Target, a thioredoxin domain-containing protein from Lactobacillaceae: MYFQNNKVDKIQTKNEAVLFYNANCSHCQKIYPKIFWHNVLNFNNESKQIQTINVQNANNKHYLADFAIQATPTFMKTTNINQRLVSTNSQQIKQFIQTGGH

Starting binder, a nanobody (VHH) of 124 residues: QVQLQESGGGLVQAGGSLRLSCATSTHTSSIDAMAWFRQAPGKEREFVAVLFRFFDFTDYANSVKNRFTISRDNAKNTVYLQMNSLKPEDTAVYYCAAVRLESNTNPNKFKFNWGQGTQVTVSS

Here is the predicted structure of the unmutated complex.
Amino acid sequence: MYFQNNKVDKIQTKNEAVLFYNANCSHCQKIYPKIFWHNVLNFNNESKQIQTINVQNANNKHYLADFAIQATPTFMKTTNINQRLVSTNSQQIKQFIQTGGH
Amino acid sequence: QVQLQESGGGLVQAGGSLRLSCATSTHTSSIDAMAWFRQAPGKEREFVAVLFRFFDFTDYANSVKNRFTISRDNAKNTVYLQMNSLKPEDTAVYYCAAVRLESNTNPNKFKFNWGQGTQVTVSS
């Protein structure tokens, strides 16, 4: 309902970062509204938006293996897949979103 | 369609308080967030406060943190903005917004419904 549960066909390179999350994960539930609101505040700047991928949906589970995602929530830069953050800390997430890839 | 009507604006002296109200249509089940924005003359509309329906999460712009409080009355389908310790720089038209995902197939597409705005003027 308030978490997406759609199939995601590809990672969007126009977004600088992607979030892999599981809607049943309590840590993910804490951070999701923050990411939702971040995306709303950046509605005019699509590159600053964070693509969200709900891996509870069976059609999205392959992303875990494809990118070796071992925990949720995990943020990953689309321009540098080795830049990742596993965190629910708002300041760490903010800093990660604001920094560019290498 | 969600229809929004703001009220409670007016003229107040610096240090004073106002409470803005935003009445929504009777059908709000598709709304993810209710928010207040404001726009001063010659400036871009800026975020003030947000409240989510199904999450225990609120957020505020730094400039209003600890002075403004967003709240809701679900029985009345109304969202409030309590504004305390008002400053001349708080002078603006205040807009209520209902924000939802446009569809579950595109999480980066948001639909906004805006009220017509209510003027708040803070005199020094």

Residues are numbered sequentially along each chain, without an antibody numbering scheme. All structures and binding effects here are computed rather than measured, and they may be mistaken.

The site is mostly helical, taking in the target's Pro33, Lys34, Phe36, Trp37, Val40 and Leu41, along with Tyr2 and Phe3 near its N-terminus. In the starting design, the target's Trp37 is surrounded by the binder's Ala33, Ala35, Phe37, Phe47, Val50, Phe52 and Val99. The binder's CDR2 loop brings aromatic rings to the target's Pro33 and N-terminus, while CDR3 covers Phe36 and Val40. Each variant is built on the working design, the best so far, and compared with it.

The F52V+F110L variant, set against the starting design, is predicted to be a weaker binder. In CDR2, Phe52 touches the target's Pro33, Phe36 and Trp37, and valine keeps only Pro33 and Phe36. In CDR3, Phe110 spans the target's Phe36, Asn39 and Val40, whereas leucine reaches only Val40. The binder shifts, and its Val99 also leaves Trp37. Removing both rings probably loosens the fit, but this variant cannot show which matters more.

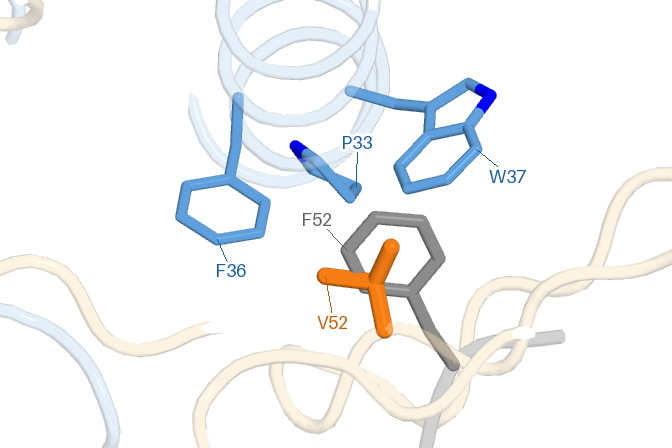
F52V beside the target's Pro33, Phe36 and Trp37, with the old side chain gray, the new one orange and target residues blue. In every panel, a dashed line is a polar contact in that particular model; some don't hold up in repeat predictions, and the text doesn't count them.

After F54K+T105P, the predicted affinity is lower. Lysine in CDR2 still lies against the target's Tyr2, as Phe54 does, and proline in CDR3 gives up Thr105's faint contact with the target's Asn6. The binder's neighboring Asn104 loses its backbone hydrogen bond to Asn6. Proline may constrain the loop, or lysine may be a poorer partner for an aromatic ring. Neither mutation is kept.

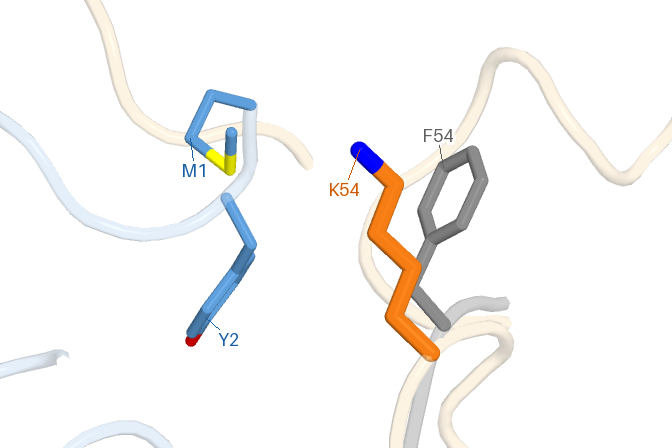
F54K with the target's Met1 and Tyr2.

With F52V alone, modelled binding improves. This time valine keeps contact with the target's Pro33, Phe36 and Trp37, and the binder's Phe54 gains the target's Tyr32 and Phe36, although Phe55 leaves Pro33 and Asn104 loses its bond to Asn6. A compact hydrophobic side chain may let CDR2 settle more comfortably against the helix. The result also points to F110L as the likely cost in the earlier pair. F52V enters the working design.

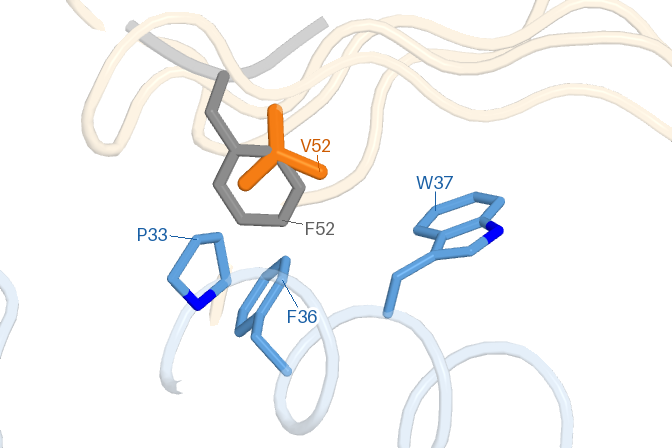
F52V with the target's Pro33, Phe36 and Trp37.

The L101W+F110L variant is expected to be a much weaker binder than the working design. Before these CDR3 mutations, Leu101 and Phe110 both rest against the target's Phe36. Afterwards the binder cannot be placed reliably, so there are no new contacts to interpret. Tryptophan could be too bulky, but F110L is already suspect and might account for the loss.

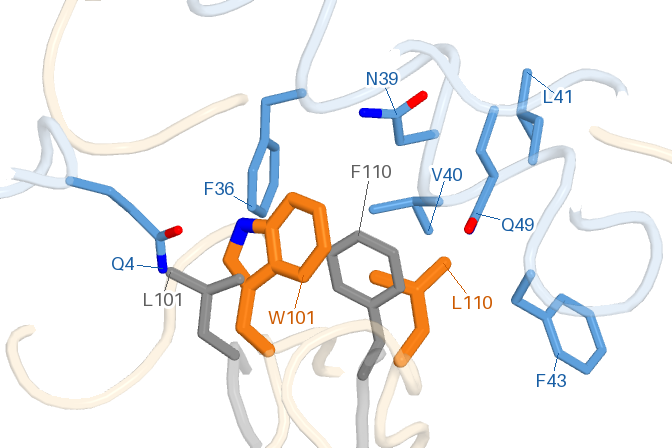
L101W+F110L laid onto the earlier design's pose, with target residues including Gln4, Phe36, Asn39 and Val40.

After R53L, the computed affinity is higher. Arg53 in CDR2 only grazes the target's Tyr2, and leucine has no consistent contact at all, so the benefit seems indirect. The binder's Phe54 moves from the target's Tyr2 and Tyr32 to Met1, Phe55 picks up Tyr32 and Pro33, and Val52 leaves Trp37. Replacing the long, charged arginine may let the loop present its rings more favorably. R53L joins F52V in the working design.

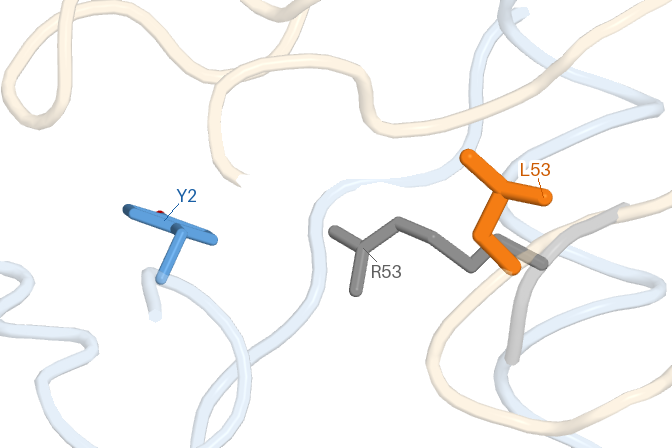
R53L near the target's Tyr2.

With V52I, predicted binding holds steady. Isoleucine keeps valine's contacts with the target's Pro33 and Phe36, and its extra carbon reaches Trp37. Either branched aliphatic side chain appears to suit this spot, and an added contact need not bring a benefit. Val52 stays.

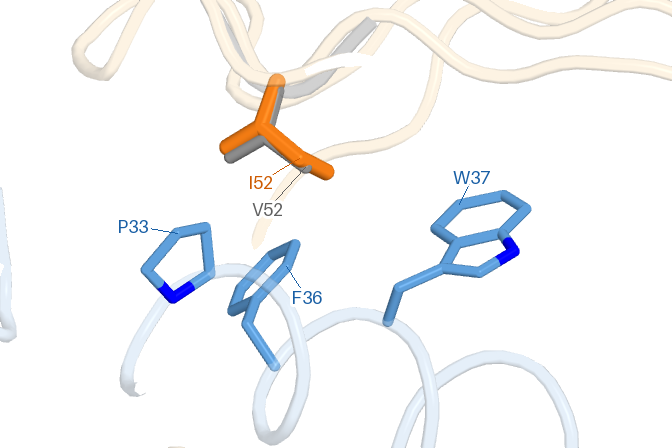
V52I with the target's Pro33, Phe36 and Trp37.

The F57L+F110Y variant is predicted to bind far more weakly than the working design. Phe57 in CDR2 lies over the target's Pro33 and Lys34, and Phe110 covers Phe36, Asn39 and Val40, but the variant has no dependable modelled position on the target. Leucine removes a flat aromatic face, while tyrosine brings a hydroxyl to a largely nonpolar patch. Either could be responsible.

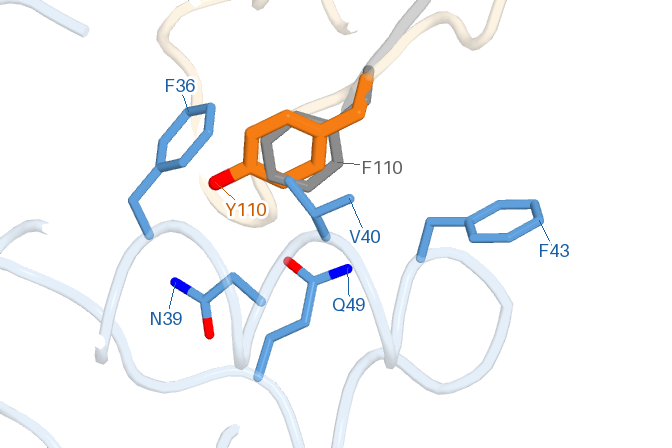
F110Y with the target's Phe36, Asn39, Val40, Phe43 and Gln49.

After D32S+N104D, the expected affinity is lower. Serine in CDR1 touches the target's Phe36 just as Asp32 does, and position 104 in CDR3 trades a marginal contact with the target's Tyr2 for one with Asn6. Nearby, the binder's Phe54 and Phe55 gain Tyr2 while Leu101 loses it. The pair removes one negative charge and adds another elsewhere, and the contacts do not reveal which change is costly.

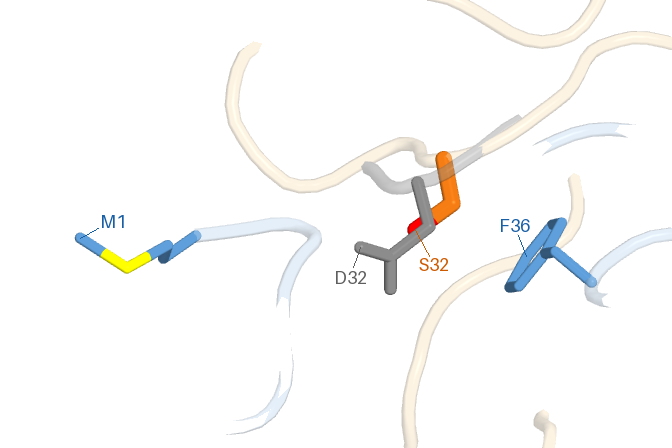
D32S with the target's Met1 and Phe36.

With N104L, modelled binding is essentially unchanged. Leucine makes a fuller contact with the target's Tyr2 than asparagine does, yet the added hydrophobic surface brings no clear gain. This edge of the interface seems to contribute little, and Asn104 remains.

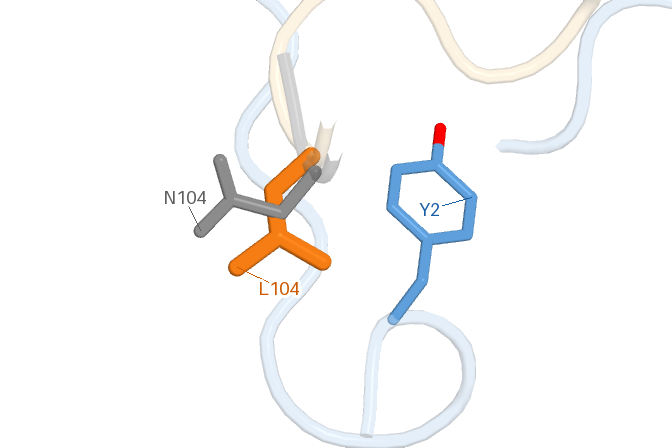
N104L with the target's Tyr2.

The D32E variant is predicted to bind about as well as the working design. Glutamate preserves the negative charge and the contact with the target's Phe36, and it extends to Met1, while the binder's Leu101 loses Phe36. The position apparently has room for a longer acidic side chain, but Asp32 is retained.

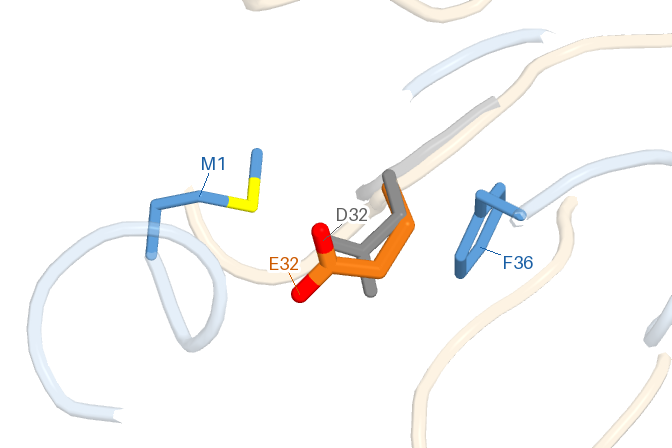
D32E with the target's Met1 and Phe36.

After V50I, the computed affinity is much lower. Val50 in CDR2 helps line the pocket for the target's Trp37. Isoleucine still touches that ring, but the binder shifts, and its Ala33, Ala35 and Val99 all lose contact with it. The likely explanation is a pocket too snug for even one more carbon. The same substitution is tolerated at position 52, which shows how much the surroundings matter.

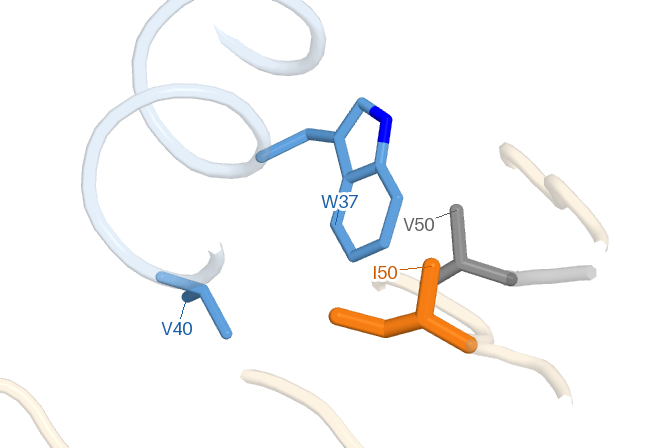
V50I with the target's Trp37 and Val40.

With N104S, predicted binding stays about level. Serine, like asparagine, only brushes the target's Tyr2. A salt bridge appears elsewhere, between the binder's Asp59 and the target's Lys34, without a clear benefit. Position 104 again looks permissive, and the working design is unchanged.

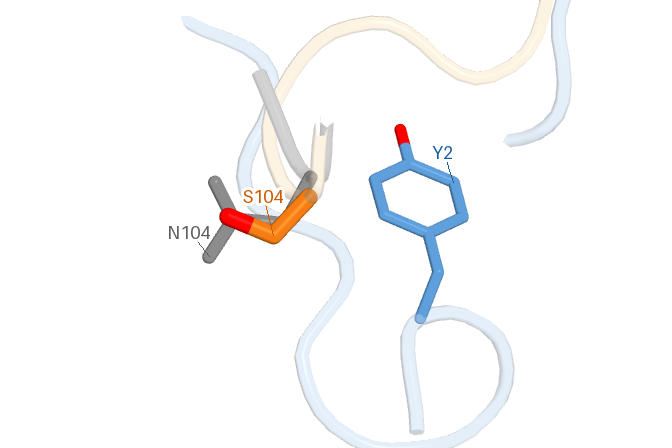
N104S near the target's Tyr2.

The F57Y+L101R variant, set against the working design, is predicted to be a stronger binder. Tyrosine keeps an aromatic ring over the target's Pro33 and Lys34. Arginine preserves leucine's contacts with the target's Tyr2 and Phe36 and adds a hydrogen bond to Tyr32, plausibly because its long stem can lie along rings while its tip finds a polar partner. Further along CDR3, the binder's Asn108 gains contact with the target's Asn39 and a hydrogen bond to the backbone of Ile50. Neither mutation is tested alone, so the credit belongs to the pair, and both are carried forward.

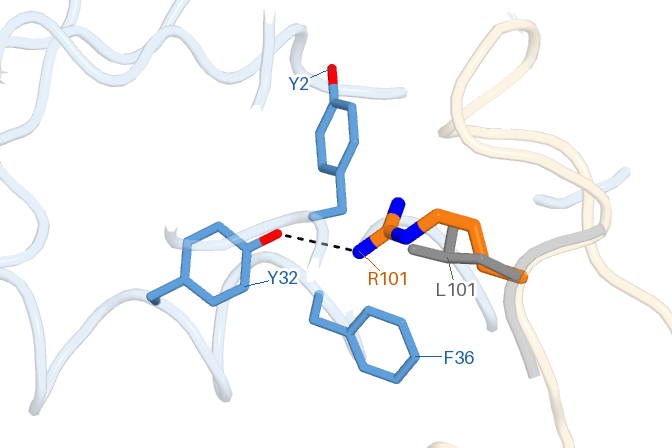
L101R with the target's Tyr2, Tyr32 and Phe36.

After F112Y, the modelled affinity is lower. Phe112 in CDR3 sits against the target's Val40, and tyrosine hardly reaches it. Valine's side chain offers the hydroxyl no hydrogen bond, so the ring may have to move away to accommodate that polar group. Phe112 stays.

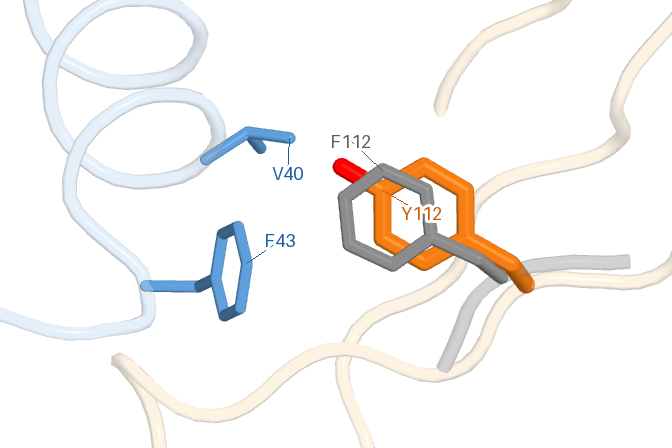
F112Y with the target's Val40 and Phe43.

With F110L alone, predicted binding worsens sharply. Leucine still meets the target's Phe36 and Val40 but falls short of Asn39. The binder's Asn108 also loses Asn39, hydrogen bond included, and Asn104 leaves Tyr2. The broad phenyl ring therefore seems both to cover the helix and to brace CDR3. This fits the losses in both earlier variants containing F110L.

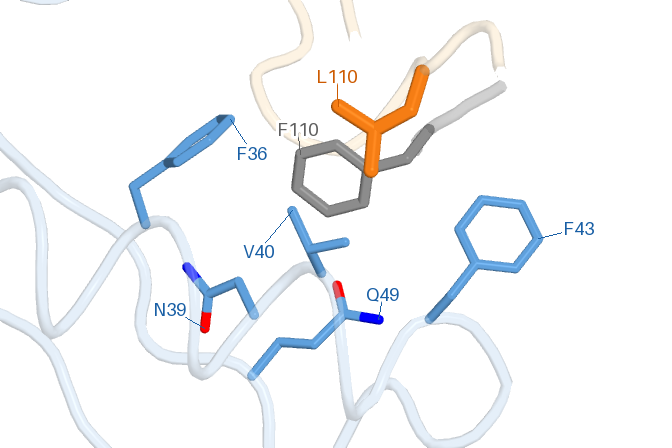
F110L with the target's Phe36, Asn39, Val40, Phe43 and Gln49.

The F54W+V99T variant is expected to be a far weaker binder than the working design. Tryptophan touches the target's Tyr2 in place of Met1. Threonine in CDR3 keeps Val99's contact with the target's Val40 but loses Trp37, and the binder's Asn108 loses its backbone hydrogen bond to Gln49. Threonine is nearly valine's shape, so a hydroxyl in the nonpolar pocket is a plausible cause, though the larger ring at position 54 could also contribute.

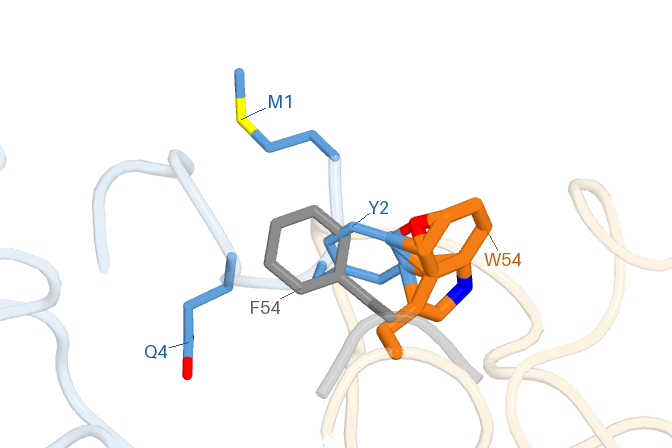
F54W with the target's Met1, Tyr2 and Gln4.

After D32S alone, the predicted affinity is lower. Serine still touches the target's Phe36, but the contacts around Tyr2 rearrange. The binder's Phe54 and Phe55 move onto it, Asn104 and Pro107 leave it, and Arg101 exchanges its close contact for a hydrogen bond to Tyr2's backbone. Since glutamate is tolerated here and both serine variants fare worse, the acidic group may help organize the loops, although no salt bridge to the target explains its value. Asp32 stays.

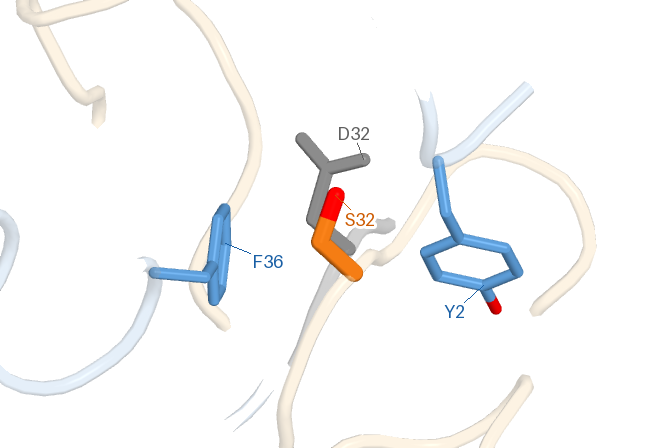
D32S with the target's Tyr2 and Phe36.

The best design overall carries F52V+R53L+F57Y+L101R. It is predicted to bind far better than the starting nanobody, with a confidently modelled interface.

Its sequence is: QVQLQESGGGLVQAGGSLRLSCATSTHTSSIDAMAWFRQAPGKEREFVAVLVLFFDYTDYANSVKNRFTISRDNAKNTVYLQMNSLKPEDTAVYYCAAVRRESNTNPNKFKFNWGQGTQVTVSS

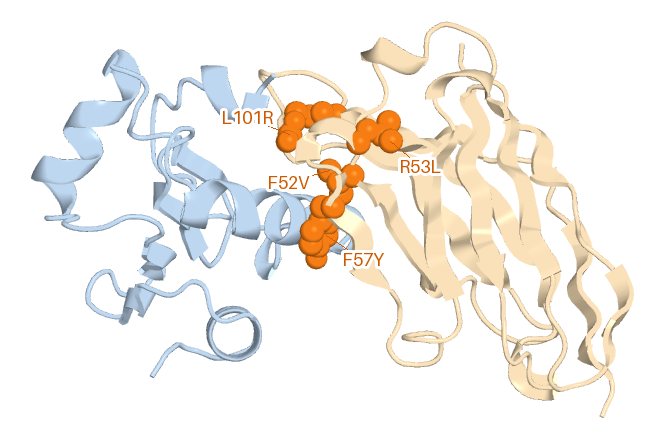
The whole final complex, with the target pale blue, the binder pale orange and the side chains that differ from the start as orange spheres.

The predictions favor a binder that encloses the target's Trp37 in a snug, nonpolar pocket, built here from Ala33, Ala35, Phe37, Phe47, Val50 and Val99. They also favor phenylalanine at binder position 110, across the target's Phe36, Asn39 and Val40, and at 112, against Val40. In CDR2, valine or isoleucine suits position 52, and leucine is preferred to arginine at 53. Tyr57 over the target's Pro33 and Lys34 is favored together with Arg101, which reaches Tyr2, Tyr32 and Phe36. Binder position 32 does best with an acidic side chain, while 104 accepts asparagine, leucine or serine.

The clearest changes to avoid, on these predictions, are extra bulk at binder position 50, leucine at 110, a hydroxyl on the ring at 112 and serine at 32. F54K, F54W, F57L, V99T, L101W, N104D, T105P and F110Y appear only in unfavorable pairs, so they call for caution, but their individual effects remain unknown.